# Designing a minibinder for NAD(P)H-quinone oxidoreductase subunit N

The target is subunit N of cyanobacterial NAD(P)H-quinone oxidoreductase. Its site combines helices and loops, with nonpolar side chains lying among charged ones.

Target sequence: MPLLNLVLDNGSRFVADVEKHSSIALWAPPEGGIEGNYQRRLRGIGYRTQIITAKGLGDISRFLLESHGVRPAHLGKKDKRVFTLPPELAIYMDTLPASAKGFVLWIIEGKVLSLFELESLVGLPAAVPKLKVIVEVGSDYNIRWMPLEQAVSKMAEGR

Starting 78-residue minibinder: SEAERRARVAERVAKLREMIAKVRQLVRDVLPPGDPKRQEYFDKLDAAERRVNASDDEQDLKEVLKALFAYIGEVNAN

Folding the sequences together gives this model.
Amino acid sequence: MPLLNLVLDNGSRFVADVEKHSSIALWAPPEGGIEGNYQRRLRGIGYRTQIITAKGLGDISRFLLESHGVRPAHLGKKDKRVFTLPPELAIYMDTLPASAKGFVLWIIEGKVLSLFELESLVGLPAAVPKLKVIVEVGSDYNIRWMPLEQAVSKMAEGR
Amino acid sequence: SEAERRARVAERVAKLREMIAKVRQLVRDVLPPGDPKRQEYFDKLDAAERRVNASDDEQDLKEVLKALFAYIGEVNAN
């Protein structure tokens, strides 16, 4: 008896959760690769994406709290507004096309992030319109995800 | 251990005080004198600072952090 394989569209559920929660913790298989399908789905519906290692961000707690001299292009040259985003992220957000749904910061190797840094990433989308954050916080045989805030709360309870 | 918890709390308090100072500067940079929202956010930041200075609760400090990100977004949206 042939089984009609109705593949669950986990990509649609993933996208819906990203849009609903704005910050997502993700566990990818150790061999990697499957998460690329989800990244492509986000791009396919209008997001720009940037993949970065957690170490590539530097010390996220200092980074998020430090004043950066990068001025958003829309504020004019005389505006001395101090921007609290990483310079690379500020540039990507400033150059984001008006037609884009948003920008996805996809952080890999997130196990090195402290609880404070993870809590900061939970809050960051509220400070940055159109930003979504995805953090790979571990690995699992099957890809899975949950709201980052929920994952961080569980990590804090287990420590 | 209680010593480890106190160390975590102290670290969060220090980082939140620094963040509050930076958000005060953002308010000064973005909202002109005389805008009623300017004093409104200074009052919110004063309340956040009092909460941070009085708190010994990591969940409470997490809530302040979340509020500070919201204030940044609201101030920048003007």
């Amino acid at each position: 008896m042939p089984l009609l394989n109705l593949v669950l569209d986990n990509g649609s559920r993933f996208v819906a959760d990203v849009e609903k929660h704005s910050s997502i913790a993700l566990w990818a298989p150790p061999e990697g690769g499957i998460e690329g399908n989800y990244q492509r789905r986000l791009r396919g519906i209008g997001y720009r994406t940037q993949i970065i290692t957690a170490k590539g961000l530097g010390d996220i707690s200092r980074f998020l709290l430090e004043s950066h001299g990068v001025r958003p292009a829309h504020l004019g040259k005389k505006d001395k507004r101090v921007f609290t985003l990483p310079p690379e992220l500020a540039i990507y957000m400033d150059t984001l096309p008006a037609s884009a749904k948003g920008f996805v910061l996809w952080i890999i190797e997130g196990k090195v992030l402290s609880l404070f840094e993870l809590e900061s990433l939970v809050g960051l989308p509220a400070a940055v319109p159109k930003l979504k954050v995805i953090v790979e916080v571990g690995s699992d045989y099957n890809i899975r995800w949950m709201p980052l805030e929920q994952a961080v709360s569980k990590m804090a309870e287990g420590r | 251990s209680e010593a480890e918890r106190r160390a975590r709390v102290a670290e969060r308090v220090a980082k939140l005080r620094e963040m509050i100072a930076k958000v005060r500067q953002l308010v000064r940079d973005v909202l002109p004198p005389g805008d009623p929202k300017r004093q409104e956010y200074f009052d919110k930041l004063d309340a956040a600072e009092r909460r941070v200075n009085a708190s010994d609760d990591e969940q409470d400090l997490k809530e302040v952090l979340k509020a500070l990100f919201a204030y940044i977004g609201e101030v920048n949206a003007n």

The binder meets the site with helices 1 and 3. Each round mutates the parent, meaning the best design so far. All structures, and whether binding rises or falls, are computational predictions that no measurement has confirmed.

## The two contacting helices

Q: What do Ala14Arg, Lys15Phe and Asp29Gln in helix 1 do in round 1?

A: Predicted binding is reduced, so the starting design stays. Binder Phe15 gains contact with target Leu64 and Leu65 but loses lysine's hydrogen bond to target Ser61, while binder Lys22 leaves target Leu65. The other mutated positions hardly engage the target, though no single mutation can be blamed.

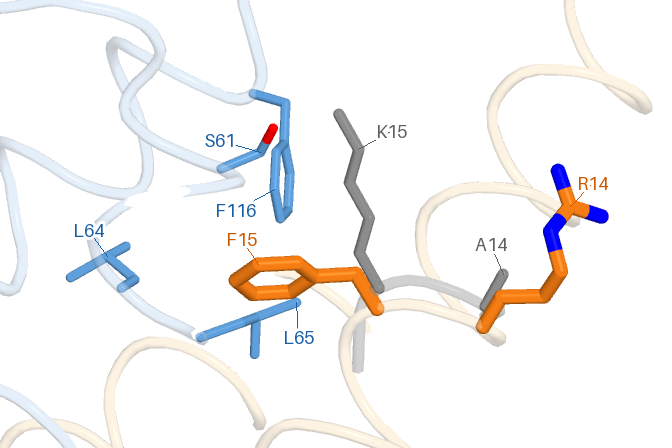
Lys15Phe and Ala14Arg are shown with target Ser61, Leu64, Leu65 and Phe116, with old side chains gray, new ones orange and target residues blue. In every panel, a dashed line is a polar contact in that particular model; the text counts only contacts that most of the models share.

Q: How does Lys66Tyr in helix 3 fare in round 2?

A: It is predicted to boost binding and is carried forward. Lysine's salt bridge to target Glu149 gives way to tyrosine packing against target Glu119, Val122 and Glu149. A broad ring probably covers this partly nonpolar patch better than a flexible, charged chain.

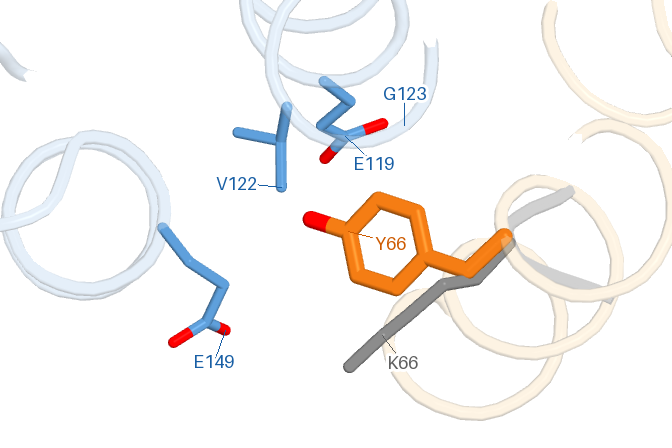
Lys66Tyr is shown with target Glu119, Val122, Gly123 and Glu149.

Q: What follows from Arg12Glu and Glu18Gln in helix 1 in round 3?

A: The pair is predicted to be strongly deleterious and is dropped. Binder position 12 loses its salt bridge to target Glu119, position 18 loses its bridge to target Arg62, and the binder shifts. Placing a negative charge near target Glu119 is a plausible cause.

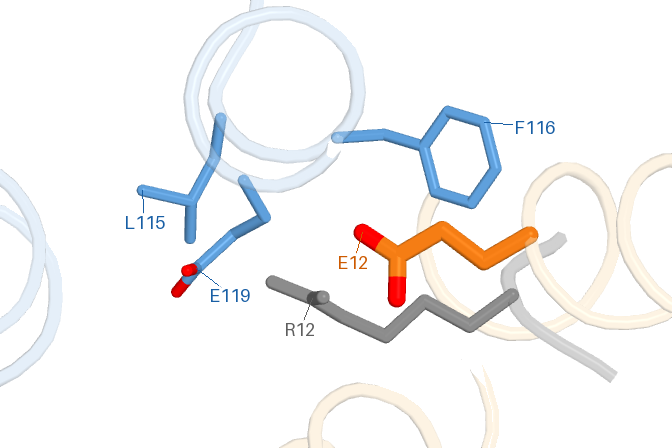
Arg12Glu is shown with target Leu115, Phe116 and Glu119.

Q: What does Glu18Phe do alone in round 4?

A: Predicted binding is essentially unchanged, and the parent stays. The ring still rests on target Leu65, but the salt bridge to target Arg62 disappears, as do binder Lys22's contacts with target Leu65. That bridge therefore seems dispensable.

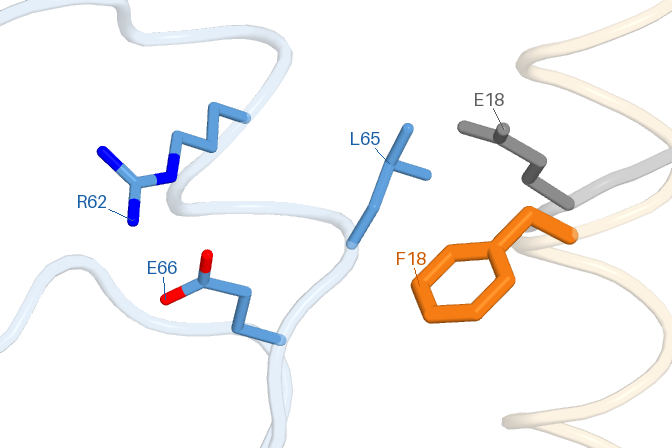
Glu18Phe is shown with target Arg62, Leu65 and Glu66.

Q: In round 5, how do Lys15Glu and Glu18Leu fare alongside Lys62Pro in helix 3?

A: They are predicted to diminish binding and are discarded. Binder Glu15 loses target Ser61, and binder Leu18 gives up the salt bridge and only grazes target Leu65. Binder Pro62 still touches target Glu119, but proline lacks a backbone hydrogen-bond donor and may unsettle the helix.

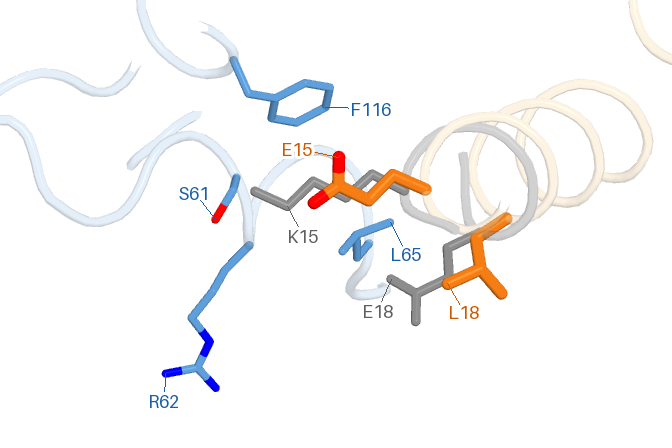
Lys15Glu and Glu18Leu are shown with target Ser61, Arg62, Leu65 and Phe116.

Q: What comes of Arg12Lys, Lys15Phe and Gln25Asn in helix 1 in round 6?

A: Predicted binding is reduced, leaving the parent in place. Binder Lys12 preserves the bridge to target Glu119, and position 25 stays out of contact. Binder Phe15 trades the hydrogen bond with target Ser61 for packing on target Leu65. Either that trade or lysine's different bridging geometry could be responsible.

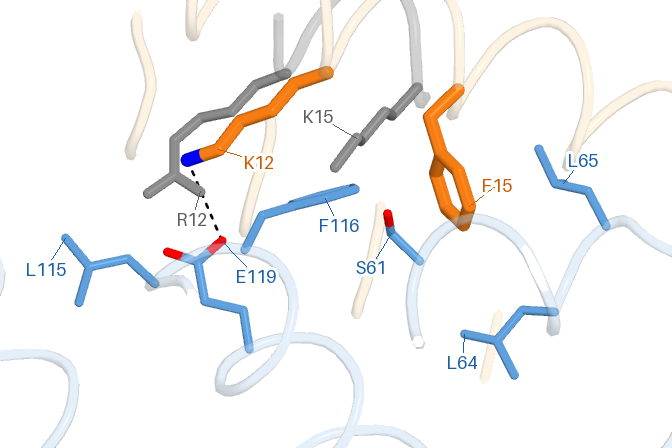
Lys15Phe and Arg12Lys are shown with target Ser61, Leu65, Phe116 and Glu119.

## The charged side of the site and the nearby loops

Q: What do Glu18Ile and Lys62Arg do in round 7?

A: Together they are predicted to be beneficial, and both enter the parent. Binder Arg62 adds a salt bridge to target Glu119 and reaches target Val152. Binder Ile18 keeps contact with target Leu65 without bridging to target Arg62, while binder Lys15 moves from target Ser61 to Leu65. Arginine's long reach may explain the gain, but it is not tested alone.

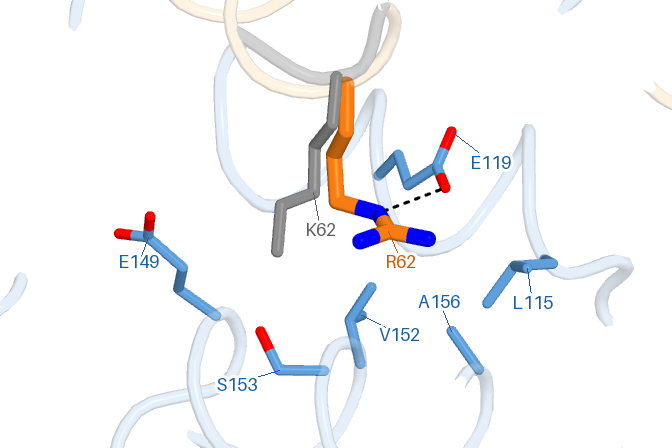
Lys62Arg is shown with target Glu119, Val152, Ser153 and Ala156.

Q: How do Arg8Lys in helix 1 and Asn76Asp in helix 3 fare in round 8?

A: Predicted binding is sharply reduced, and neither is kept. Binder position 8 remains a positive charge near target Arg159, and position 76 only brushes the loop around target Arg81 before and after. These contacts do not explain so large a loss.

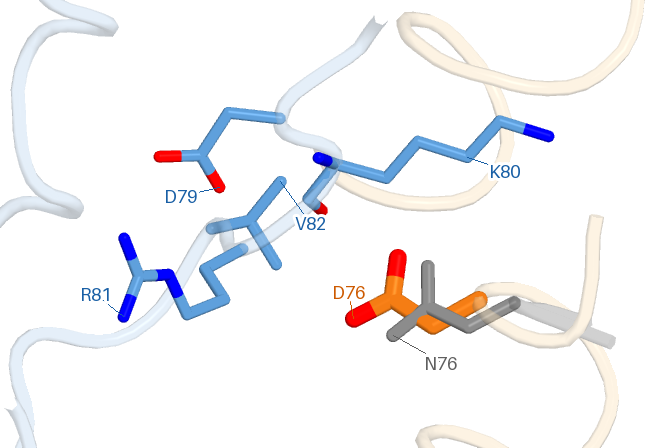
Asn76Asp is shown with target Asp79, Lys80, Arg81 and Val82.

## The surface around target Phe116 and Ser120

Q: What does Phe69Trp in helix 3 do in round 9?

A: It is predicted to diminish binding greatly and is set aside. Both rings lie against target Leu64, Ser120, Gly123, Leu124 and Ala127, but binder Leu26 loses target Val82. The larger ring may fit poorly among this parent's side chains, although its own contacts reveal no problem.

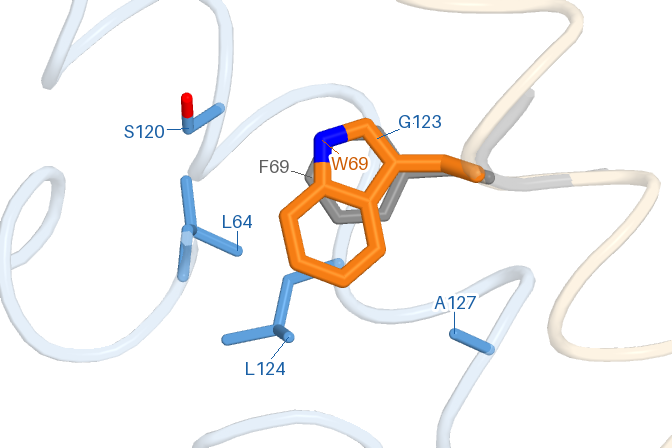
Phe69Trp is shown with target Leu64, Ser120, Gly123, Leu124 and Ala127.

Q: How does Lys15Phe fare by itself in round 10?

A: It is predicted to be neutral, so lysine stays. Phenylalanine adds target Leu64 to existing contacts with target Leu65 and Phe116. Elsewhere, gains at target Val82 and Phe83 may be offset as binder Arg62 leaves target Val152 and binder Leu65 leaves target Phe116. Unlike earlier parents, this one has no hydrogen bond from position 15 to lose.

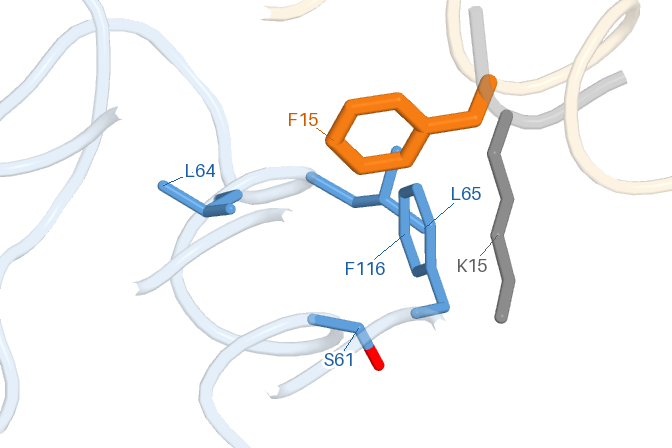
Lys15Phe is shown with target Ser61, Leu64, Leu65 and Phe116.

Q: In round 11, what happens when Asp29Gln in helix 1 joins Leu65His and Phe69Trp in helix 3?

A: Predicted binding is improved, and all three are carried forward. Binder His65 keeps leucine's packing on target Phe116 and Glu119 while adding hydrogen bonds to target Glu119 and Ser120. Binder Gln29 settles against target Val82, and binder Leu16 reaches target Phe116.

Binder Trp69 touches the same residues as in round 9, so its effect appears to depend on its surroundings. Histidine, able both to pack and to hydrogen-bond, may help accommodate it, but the credit belongs to the combination.

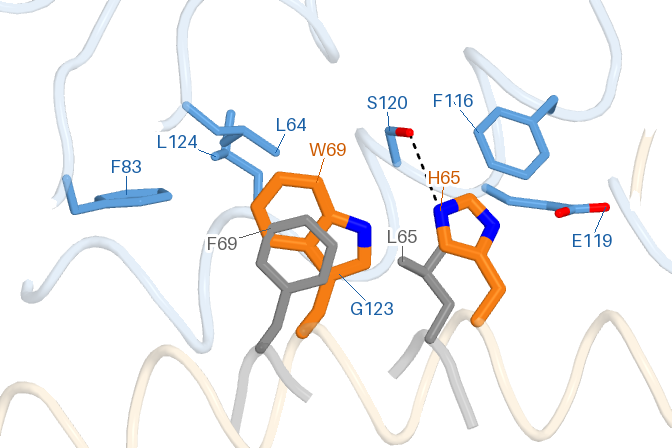
Phe69Trp and Leu65His are shown with target Leu64, Phe116, Glu119, Ser120 and Leu124.

## The helix 3 face and its borders

Q: What does Gly73Trp in helix 3 do in round 12?

A: It is predicted to be highly deleterious, and glycine stays. Glycine merely skims target Ala126 and Ala127, whereas tryptophan presses on the latter and the binder shifts. Binder Ile72 loses target Ala127, and binder Trp69 exchanges target Leu64 for Leu65. There is probably too little room for the ring.

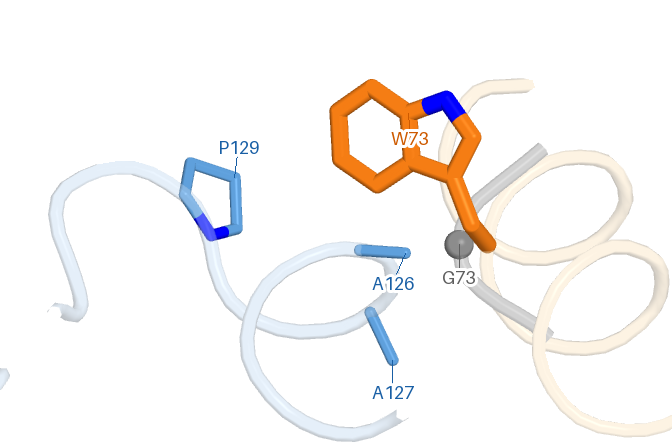
Gly73Trp is shown with target Ala126, Ala127 and Pro129.

Q: How do Val23Arg and Val30Ile in helix 1 fare with Tyr66Ala in round 13?

A: Predicted binding is greatly reduced, and the set is dropped. Binder Ala66 loses all of tyrosine's packing, and the binder repositions. Position 23 loses a faint touch on target Leu65, while binder Ile30 gains target Val82. Removing the ring is a likely contributor, consistent with round 2.

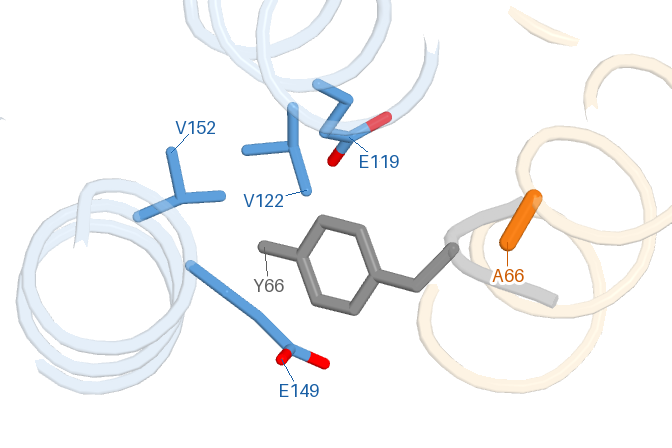
Tyr66Ala is shown with target Glu119, Val122, Glu149 and Val152.

Q: What comes of Gln25Leu in helix 1 with Glu58Ser and Ile72Leu in helix 3 in round 14?

A: They are predicted to diminish binding, so the parent stands. Binder Leu72 meets target Phe83 and Ala127 just as isoleucine does, position 25 stays out of contact, and position 58 remains marginal. The contacts offer no clear explanation.

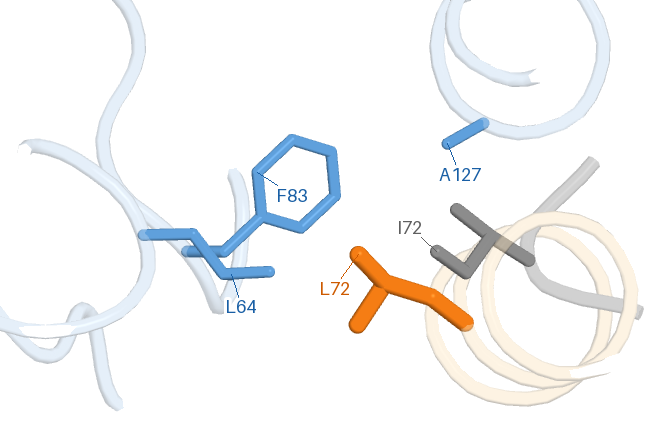
Ile72Leu is shown with target Leu64, Phe83 and Ala127.

Q: What does Gln29Tyr in helix 1 do in round 15?

A: Predicted binding is about unchanged, and glutamine stays. The side chain switches from target Val82 to Arg71, and binder Lys22 gains target Leu64. One peripheral contact seems to substitute for another.

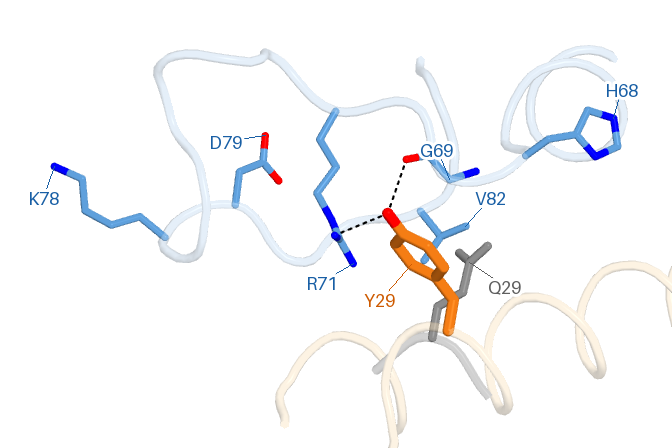
Gln29Tyr is shown with target Arg71, Asp79 and Val82.

Q: How do Tyr66Gln and Trp69Phe in helix 3 fare in round 16?

A: The pair is predicted to be deleterious and is not kept. Binder Gln66 hydrogen-bonds to the backbone of target Glu119 and Gly123 and retains target Val122, but loses packing on target Glu119 and Glu149. Binder Phe69 keeps tryptophan's partners. The new bonds apparently fail to compensate for reduced aromatic surface at one or both positions.

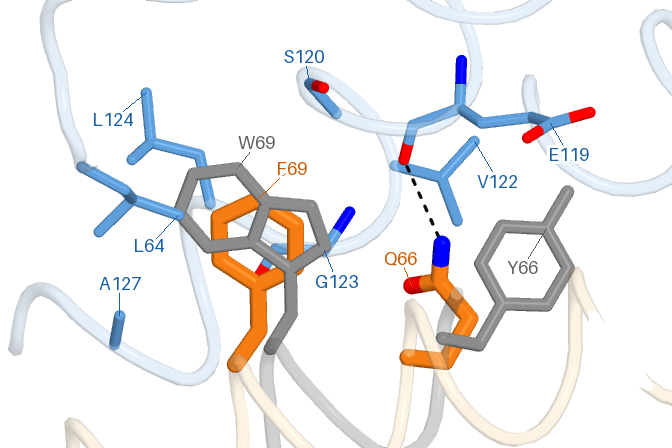
Trp69Phe and Tyr66Gln are shown with target Leu64, Glu119, Val122, Gly123 and Ala127.

## The whole interface

The best design is that of round 11, with predicted binding greatly improved over the start. It carries Glu18Ile, Asp29Gln, Lys62Arg, Leu65His, Lys66Tyr and Phe69Trp.

Final sequence: SEAERRARVAERVAKLRIMIAKVRQLVRQVLPPGDPKRQEYFDKLDAAERRVNASDDEQDLREVHYALWAYIGEVNAN

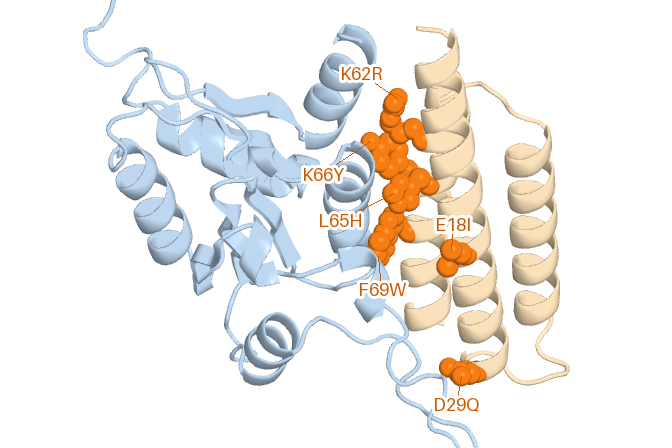
The final complex is shown with the target pale blue, the binder pale orange and side chains that differ from the start as orange spheres.

The predictions favor a binder that surrounds target Glu119, with arginines at binder positions 12 and 62 forming salt bridges and histidine at 65 hydrogen-bonding to it and to target Ser120. Tyrosine at binder position 66, covering target Val122 and Glu149, has the clearest individual support.

They also favor an aromatic ring at binder position 69, over target Gly123 and Leu124, and isoleucine at 72, against target Phe83 and Ala127. Tryptophan at 69 is favored only in company with binder His65 and Gln29. Binder positions 15, 18 and 29 each tolerate an aromatic replacement without predicted gain.

The predictions argue against bulk at binder position 73 and, on the evidence of combined mutations, against an acid at 12, proline at 62 or removal of the ring at 66. Even conservative changes at the rim call for care, as Arg8Lys with Asn76Asp brings a large predicted loss.